# Tuning a minibinder against an HPF/RaiA family protein

One arginine stands out at this binding site: the starting binder rings it with acidic side chains and rests a methionine against it. It belongs to the target, an HPF/RaiA family ribosome-associated protein from an Acidobacteriota bacterium. Nothing here has been tested at the bench, so all structures and outcomes are computed.

Target sequence: MRMVIGQSTGWPPGSADLIRTRLEFALGRFAGRVRSLRVSCTDVNGARGGVDKRCLISIRLTRSHRVIVIDDVDADHAIAIDRAAHRAARAVARAVEWEHDWRVTPR

Starting binder, 82 residues: MEEEEEEEDERRERLARLLERFYAEVFERAPDSAIFALMMEFIEPDMTEEELFQLLSRFFPGDHGEKLRELLRRVFAEEEEQ

Co-folded model of the target and the binder:
């Protein structure tokens, strides 16, 4: 699964490894359906004590020209990553399921 | 040879300038450089107009989507003219 992890301004060392581990776990079953996965980790308040850590994930699907964007913010970087990965997995699962089963009621 | 890559880089640069102006107009102040850099980091050279819209619309709340679509349509129309 192609994953690009961008600049981690103000995030703890090792955050890129944590992100990769969590996203590979959450999205690994969809690896053939993801064209590219980009992640950026920023601090919404800058260096003011790291109140809000923003984990932004962009996912391009292989069978459609859809882009799924997950934007998650938490004071705890690990929580932001874990919640963003879970939301990303659910969003990809819905998109993949919709492409496979066109009887899905939500559009 | 490398003209196609330079044209895509020029599109990215043109988009960046227009988005910076659009951002300033929507928020009536200078754009946050970190957020702007973030938007530009997610842009991929082979994105379609629809993919770019879906990506960039996450950075513009409210009903600004129509203005964003008009900006993207103009950019892609200019590339077709060249």
């Amino acid at each position: 699964m192609r994953m690009v992890i961008g600049q981690s301004t103000g995030w703890p060392p090792g955050s890129a490894d944590l992100i990769r581990t969590r996203l590979e776990f959450a999205l690994g079953r969809f690896a053939g359906r993801v064209r590219s996965l980009r992640v950026s980790c920023t601090d919404v308040n800058g260096a003011r004590g790291g109140v809000d850590k923003r984990c932004l994930i962009s996912i391009r699907l292989t069978r459609s020209h859809r882009v799924i964007v997950i934007d998650d913010v938490d004071a705890d970087h690990a929580i932001a990553i874990d919640r963003a990965a879970h939301r990303a997995a659910r969003a990809v699962a819905r998109a993949v399921e919709w492409e496979h089963d066109w009887r899905v009621t939500p559009r | 040879m490398e003209e196609e890559e330079e044209e895509e880089d020029e599109r990215r640069e043109r988009l960046a300038r227009l988005l910076e102006r659009f951002y300033a107009e929507v928020f009536e102040r200078a754009p946050d450089s970190a957020i702007f850099a973030l938007m530009m980091e997610f842009i991929e050279p082979d994105m379609t107009e629809e993919e770019l819209f879906q990506l960039l619309s996450r950075f513009f709340p409210g009903d600004h989507g129509e203005k964003l679509r008009e900006l993207l349509r103009r950019v892609f129309a200019e590339e077709e003219e060249q």

The binder lays its second and third helices, and the loop joining them, across the target's strands. Each variant is built on the current lead, meaning the best design so far, and compared with it.

## 1. L55Y

The predicted effect of L55Y is strongly unfavorable for binding. In the starting design, L55 of the third helix packs against the target's V67. With tyrosine there, no reliable binding pose emerges. A large ring tipped with a hydroxyl may fit poorly where leucine meets a small hydrophobic side chain. The starting design remains the current lead.

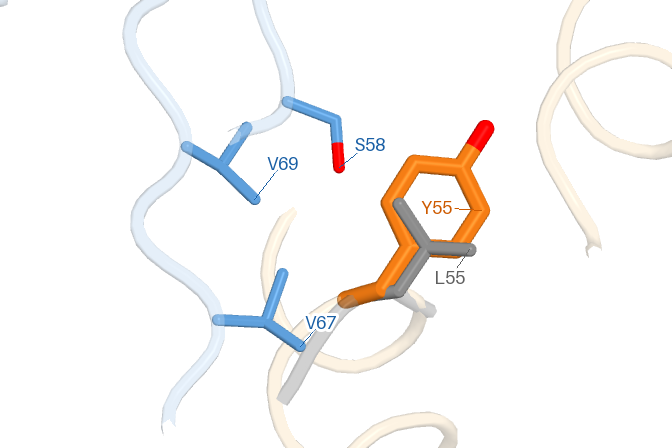
L55Y laid onto the earlier pose near target S58, V67 and V69, with the old side chain gray, the new one orange and target residues blue. Each close-up shows one of several predicted models, with close polar atoms joined by dashes; the discussion ignores those that don't recur across predictions.

## 2. F42Y

With F42Y, the binder is predicted to bind far more weakly than the current lead. F42, on the second helix, lies against the target's R38, V39, S40, L56 and S58. Tyrosine adds only a hydroxyl, yet the complex can no longer be modelled with confidence. The ring is closely surrounded, so there is probably little room to extend its tip. F42 stays.

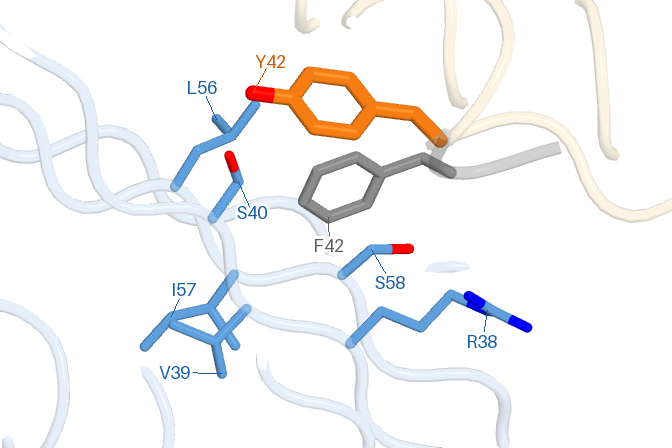
F42Y laid onto the earlier pose, with target R38, V39, S40, L56, I57 and S58.

## 3. L55V

The takeaway for L55V is that predicted binding deteriorates. Valine preserves the hydrophobic character of the leucine that touches target V67, but this variant also lacks a dependable pose. Valine is shorter and less suited to helices, either of which might matter in this design. The substitution is dropped.

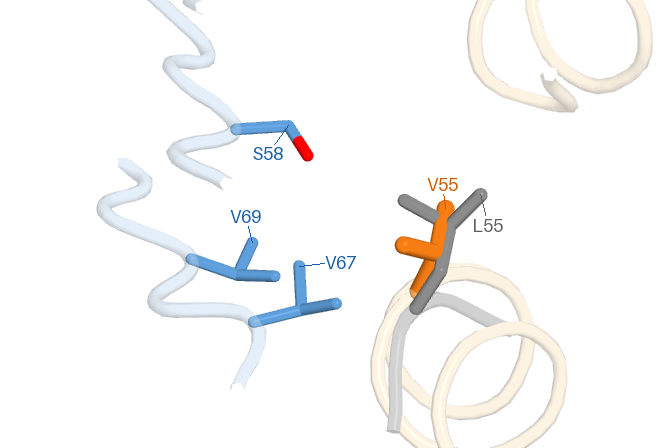
L55V beside target S58, V67 and V69.

## 4. M47Q

Checked in silico, M47Q looks like a major downgrade. M47 sits in the binder's connecting loop and packs against target R60, the arginine ringed by acids. Glutamine is similar in length but polar, and the variant finds no convincing placement. Methionine may supply a nonpolar surface for the arginine to lie on, or help hold the loop in shape. It is retained.

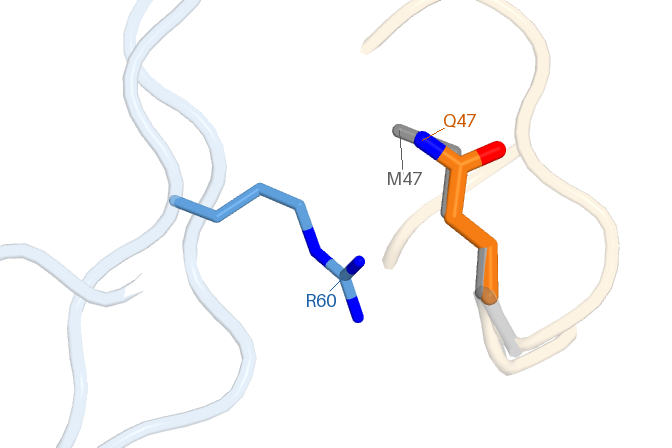
M47Q laid onto the earlier pose beside target R60.

## 5. F42H

F42H is likely an improvement in binding. Histidine keeps the packing that phenylalanine made, also touches target I57, and forms hydrogen bonds to target S40 and S58. A compact ring with polar nitrogens seems well matched to a surface that mixes serines with hydrophobic residues.

The gain comes even though binder E44 stops packing on target R60 and binder R58 approaches the like-charged target R87. This variant becomes the current lead.

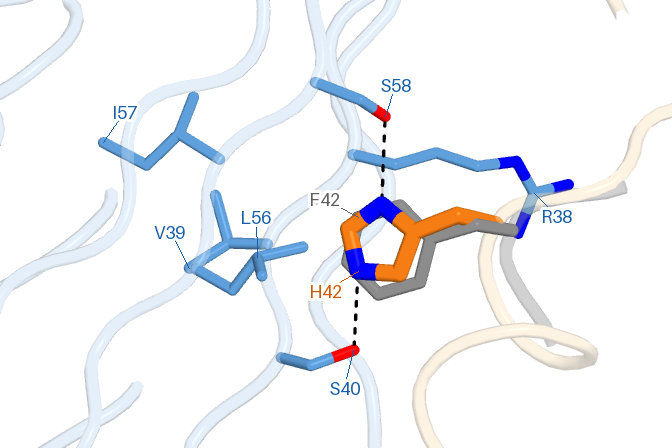
F42H among target R38, V39, S40, L56, I57 and S58.

## 6. E41F

For E41F, the computed effect on binding is favorable. E41, on the second helix, makes a backbone hydrogen bond with target R38 and another hydrogen bond to target S40. Phenylalanine keeps the first, gives up the second, and spreads over the target's V4, G6, R38, V39 and S40. Glycine has no side chain, so G6 plausibly leaves space for a flat ring to settle against the strands.

Binder L38 loses its packing on target S40, but the new coverage appears to outweigh the losses. E41F is carried forward.

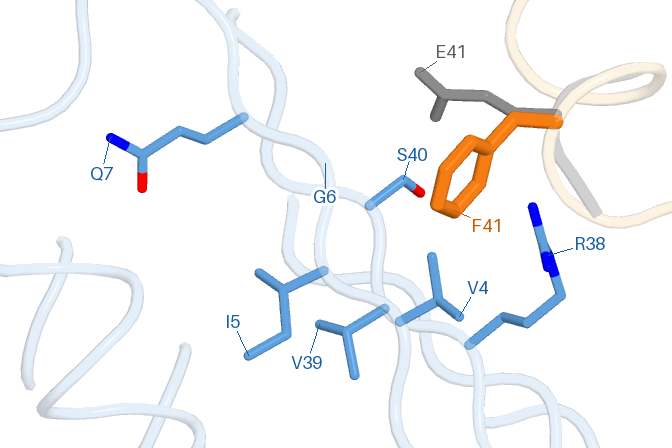
E41F with target V4, I5, G6, Q7, R38, V39 and S40.

## 7. H42Q

The H42Q variant is expected to bind more weakly than the current lead. Glutamine still hydrogen-bonds to target S40 and S58, and adds bonds to the backbone of target R38 and L56. Its packing, however, shrinks to just R38 and L56, although binder L38 picks up contact with target S40 and T42.

Extra hydrogen bonds apparently cannot replace the broad contact of a ring, perhaps because a flexible side chain also pays more to be held still. H42 stays.

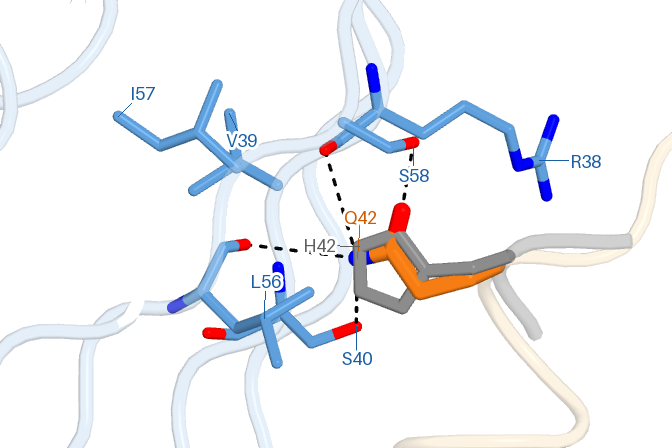
H42Q against target R38, V39, S40, L56, I57 and S58.

## 8. L38E and H64K

With L38E and H64K together, predicted binding improves. Binder L38, on the second helix, packs on target R54 and L56. Glutamate keeps the L56 contact, packs against and hydrogen-bonds to target S40, and forms a salt bridge with target R54. Elsewhere, binder E44 gains a salt bridge to target R2.

Position 64, on the fourth helix, has no lasting target contact as histidine or lysine. Glutamate pairing with the arginine is therefore the more obvious explanation, but this variant cannot separate the substitutions. Both enter the current lead.

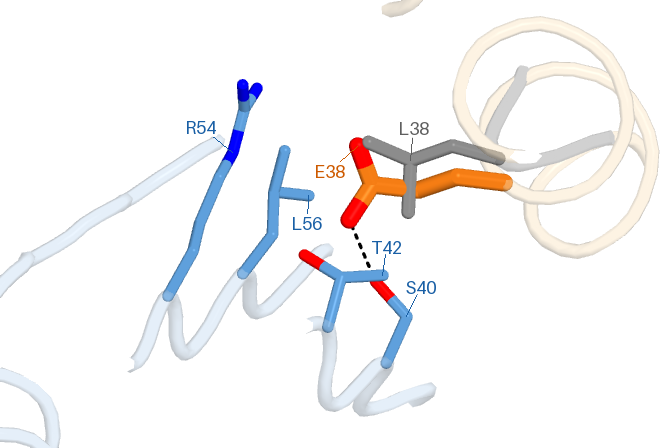
L38E beside target S40, T42, R54 and L56.

## 9. E38D and F41A

In silico, the pairing of E38D and F41A looks like a downgrade. Aspartate keeps the hydrogen bond to target S40 and touches target T42, but loses the R54 salt bridge and the packing on S40 and L56. Alanine retains only the backbone hydrogen bond to target R38, giving up all the surface that the ring covered.

Both side chains are shorter, and either loss of reach could account for the decline. Neither substitution is kept.

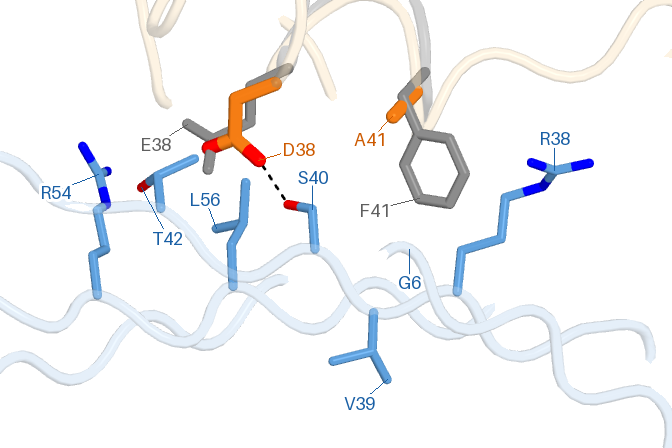
E38D and F41A with target G6, R38, V39, S40, T42, R54 and L56.

## 10. E44K, E50R and R58Q

The combination of E44K, E50R and R58Q is likely a severe setback, and it yields no trustworthy pose. In the current lead, the loop residue E44 forms salt bridges with target R2, R38 and R60 and a hydrogen bond to target S36. On the binder's third helix, E50 only grazes target H65, while R58 packs on target V69 and pairs with target D71.

Placing lysine among arginines is the leading suspect, because it turns attraction into repulsion, though the other substitutions may contribute. All are discarded.

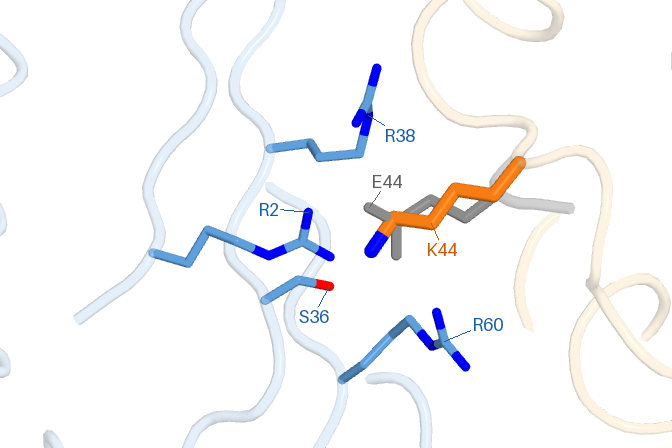
E44K laid onto the earlier pose, with target R2, S36, R38 and R60.

## 11. H42F, T48V and L55V

Together, H42F, T48V and L55V have a roughly neutral predicted effect on binding. Phenylalanine preserves most of histidine's packing but loses the hydrogen bonds to the target's serines. V48, in the loop, packs on target H65 just as threonine did. V55 packs against target V67, which L55 only brushes in the current lead.

Binder Q54 gains contacts with target H65 and V67, and binder E44 trades its R38 salt bridge for packing on target R60. Binder F59 leaves target L56. H42F reverses an earlier gain and L55V was unfavorable alone, so the tie suggests that their effects depend on the surrounding sequence. The current lead is unchanged.

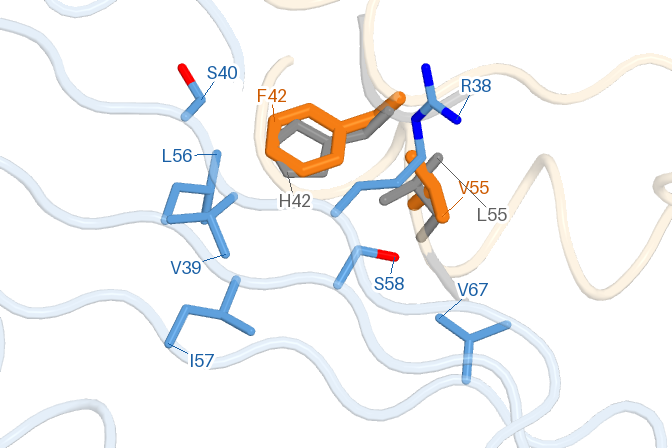
H42F and L55V with target R38, V39, S40, L56, I57, S58 and V67.

## 12. D46A, Q54N and F59Y

Carrying D46A, Q54N and F59Y, the binder is modelled as binding much more weakly than the current lead, with no well-defined pose. Alanine removes the carboxylate that pairs the loop with target R60. Asparagine shortens binder Q54, which hydrogen-bonds to the backbone of target V67. Tyrosine adds a hydroxyl to the third-helix ring that packs on target L56.

Each alters an existing contact, so the blame cannot be assigned to any one of them. None is adopted.

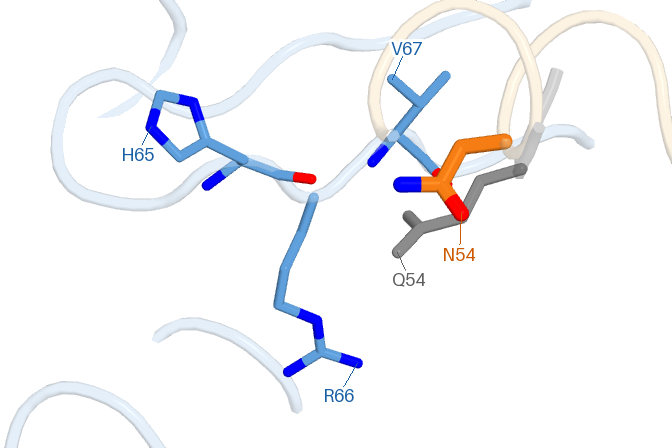
Q54N laid onto the earlier pose near target H65, R66 and V67.

## 13. E38K, Q54K and R58Q

For E38K, Q54K and R58Q, the takeaway is that computed binding deteriorates sharply. K38 still packs on target S40 and L56, but loses the S40 hydrogen bond and puts a positive charge beside target R54. Binder K54 loses the hydrogen bond to the backbone of target V67 and scarcely meets that residue. Binder Q58 keeps its packing on target V69 without the D71 salt bridge, and binder T48 loses contact with target H65.

Repulsion at position 38 is a plausible cause, although it is not tested on its own. The set is rejected.

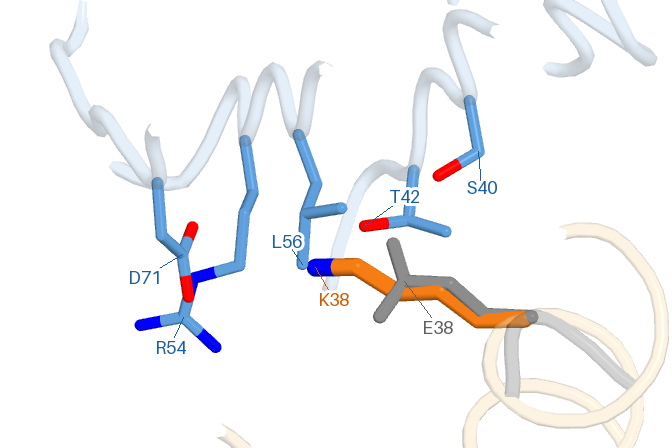
E38K with target S40, T42, R54, L56 and D71.

## 14. F41Y, Q54A and F59L

Modelled together, F41Y, Q54A and F59L look like a downgrade. Tyrosine gains hydrogen bonds to the backbone of target V4, G6 and V39, but no longer packs on V4. Binder A54 touches target V67 without glutamine's hydrogen bond, and L59 makes only glancing contact with target L56 and V69. Binder R58 also loses its salt bridge to target D71.

New packing by binder E44 on target R60 and binder E50 on target H65 does not rescue the variant. The third helix may simply hold less well, which leaves the merit of Y41 unresolved. The current lead stands.

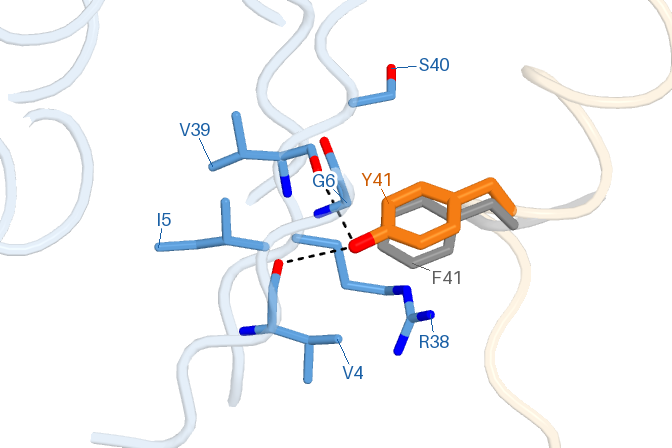
F41Y beside target V4, I5, G6, R38, V39 and S40.

## 15. F27K

F27K is predicted to be a large setback. F27 lies on the binder's first helix and has no persistent contact with the target, yet the lysine variant cannot be placed with confidence. Interface contacts do not explain this. The phenylalanine may support the binder's own fold, a role that a charged side chain would fill poorly. F27 is kept.

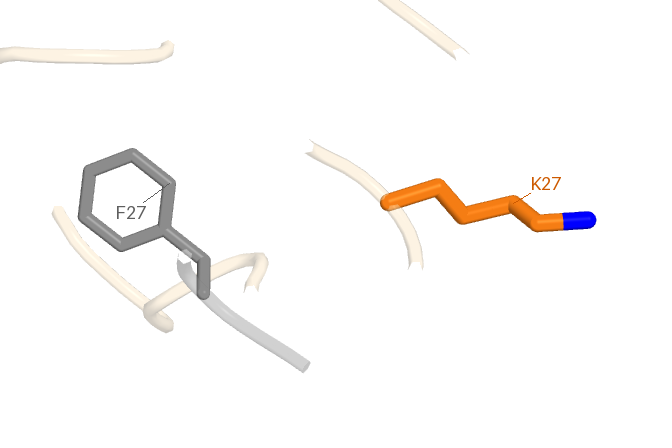
F27K laid onto the earlier pose, with no target residue close enough to draw.

## 16. E5R, R29E and E70R

The predicted effect of E5R, R29E and E70R is favorable for binding. These positions lie on the binder's first helix, a loop and the fourth helix, and none touches the target steadily before or after. At the interface, binder E38 exchanges packing on target S40 for packing on target R54, and binder F59 loses contact with target L56.

Those small shifts offer no clear explanation. A changed balance of charges within the binder might help, but no single substitution can be credited. All three join the current lead.

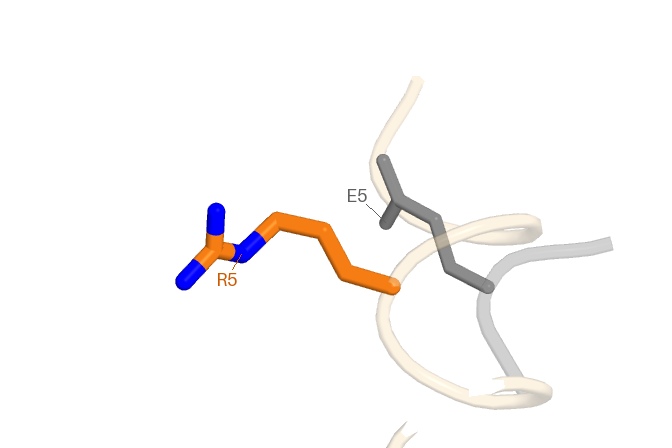
E5R with the old binder laid onto the new pose, and no target residue close enough to draw.

## 17. F27K

Built on the updated lead, the F27K variant is predicted to bind far more weakly. Neither side chain makes steady target contact, but this time the binder shifts to a different pose. A similar result in two backgrounds supports the inference that F27 helps organize the helices that do the binding. The substitution is again set aside.

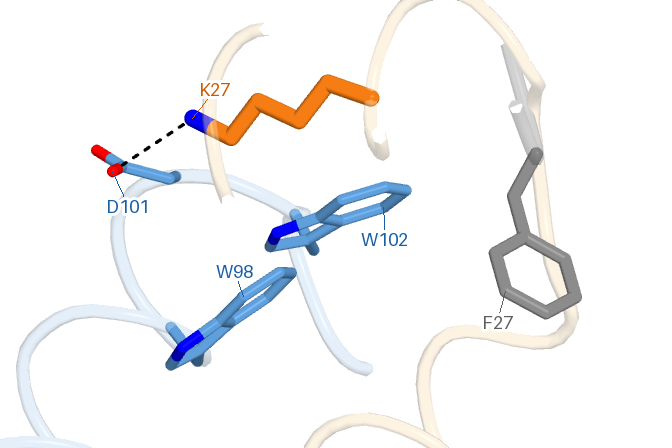
F27K with the old binder laid onto the new pose, near target W98, D101 and W102.

## 18. R58A

With R58A, predicted binding holds about steady. Alanine loses the salt bridge to target D71 but still packs on target V69. Meanwhile, binder L55 gains packing on target V67 and binder F59 on target L56.

The salt bridge seems dispensable, or the added packing offsets its loss. This also hints that R58Q was not the main problem in variants 10 and 13. With no clear gain, R58 stays.

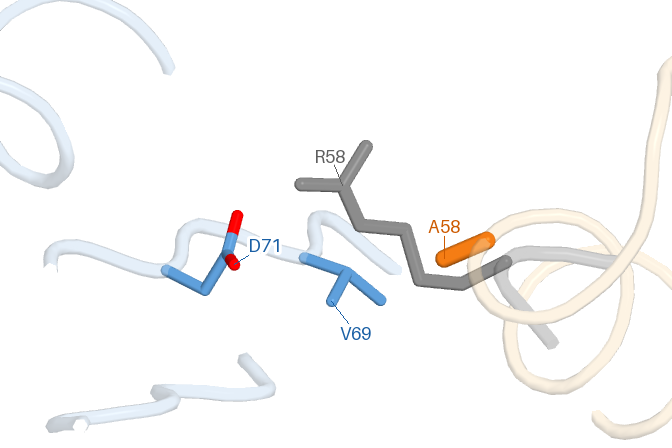
R58A beside target V69 and D71.

## The final design

The best design overall is variant 16, which carries E5R, R29E, L38E, E41F, F42H, H64K and E70R. It is predicted to bind far better than the starting design, and its interface is modelled with confidence.

Final binder: MEEEREEEDERRERLARLLERFYAEVFEEAPDSAIFAEMMFHIEPDMTEEELFQLLSRFFPGDKGEKLRRLLRRVFAEEEEQ

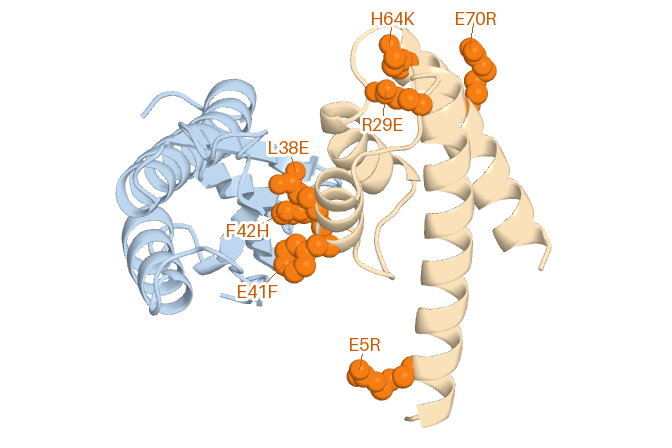
The final complex, with the target pale blue, the binder pale orange and side chains that differ from the start as orange spheres.

## What this target wants

The predictions favor a binder that answers the target's arginines with acids and covers its strands with rings. On the second helix, position 38 suits glutamate, long enough to reach target R54 while hydrogen-bonding to S40 and T42. Position 41 suits phenylalanine lying over target V4 and G6. Position 42 suits a compact ring, with histidine also bonding to target S40 and S58. Tyrosine and glutamine both fare worse there.

In the loop and third helix, the favored designs keep binder E44, D46 and E51 around target R60, with E44 also reaching target R2 and R38. They retain M47 against target R60, T48 against target H65, and Q54 bonded to the backbone of target V67. Binder position 58 is more forgiving, accepting alanine against target V69.

The computed results argue against tyrosine at binder position 55, glutamine at 47 and, on evidence from combined substitutions, lysine at 38 or 44. They also favor keeping F27, which appears to matter without touching the target.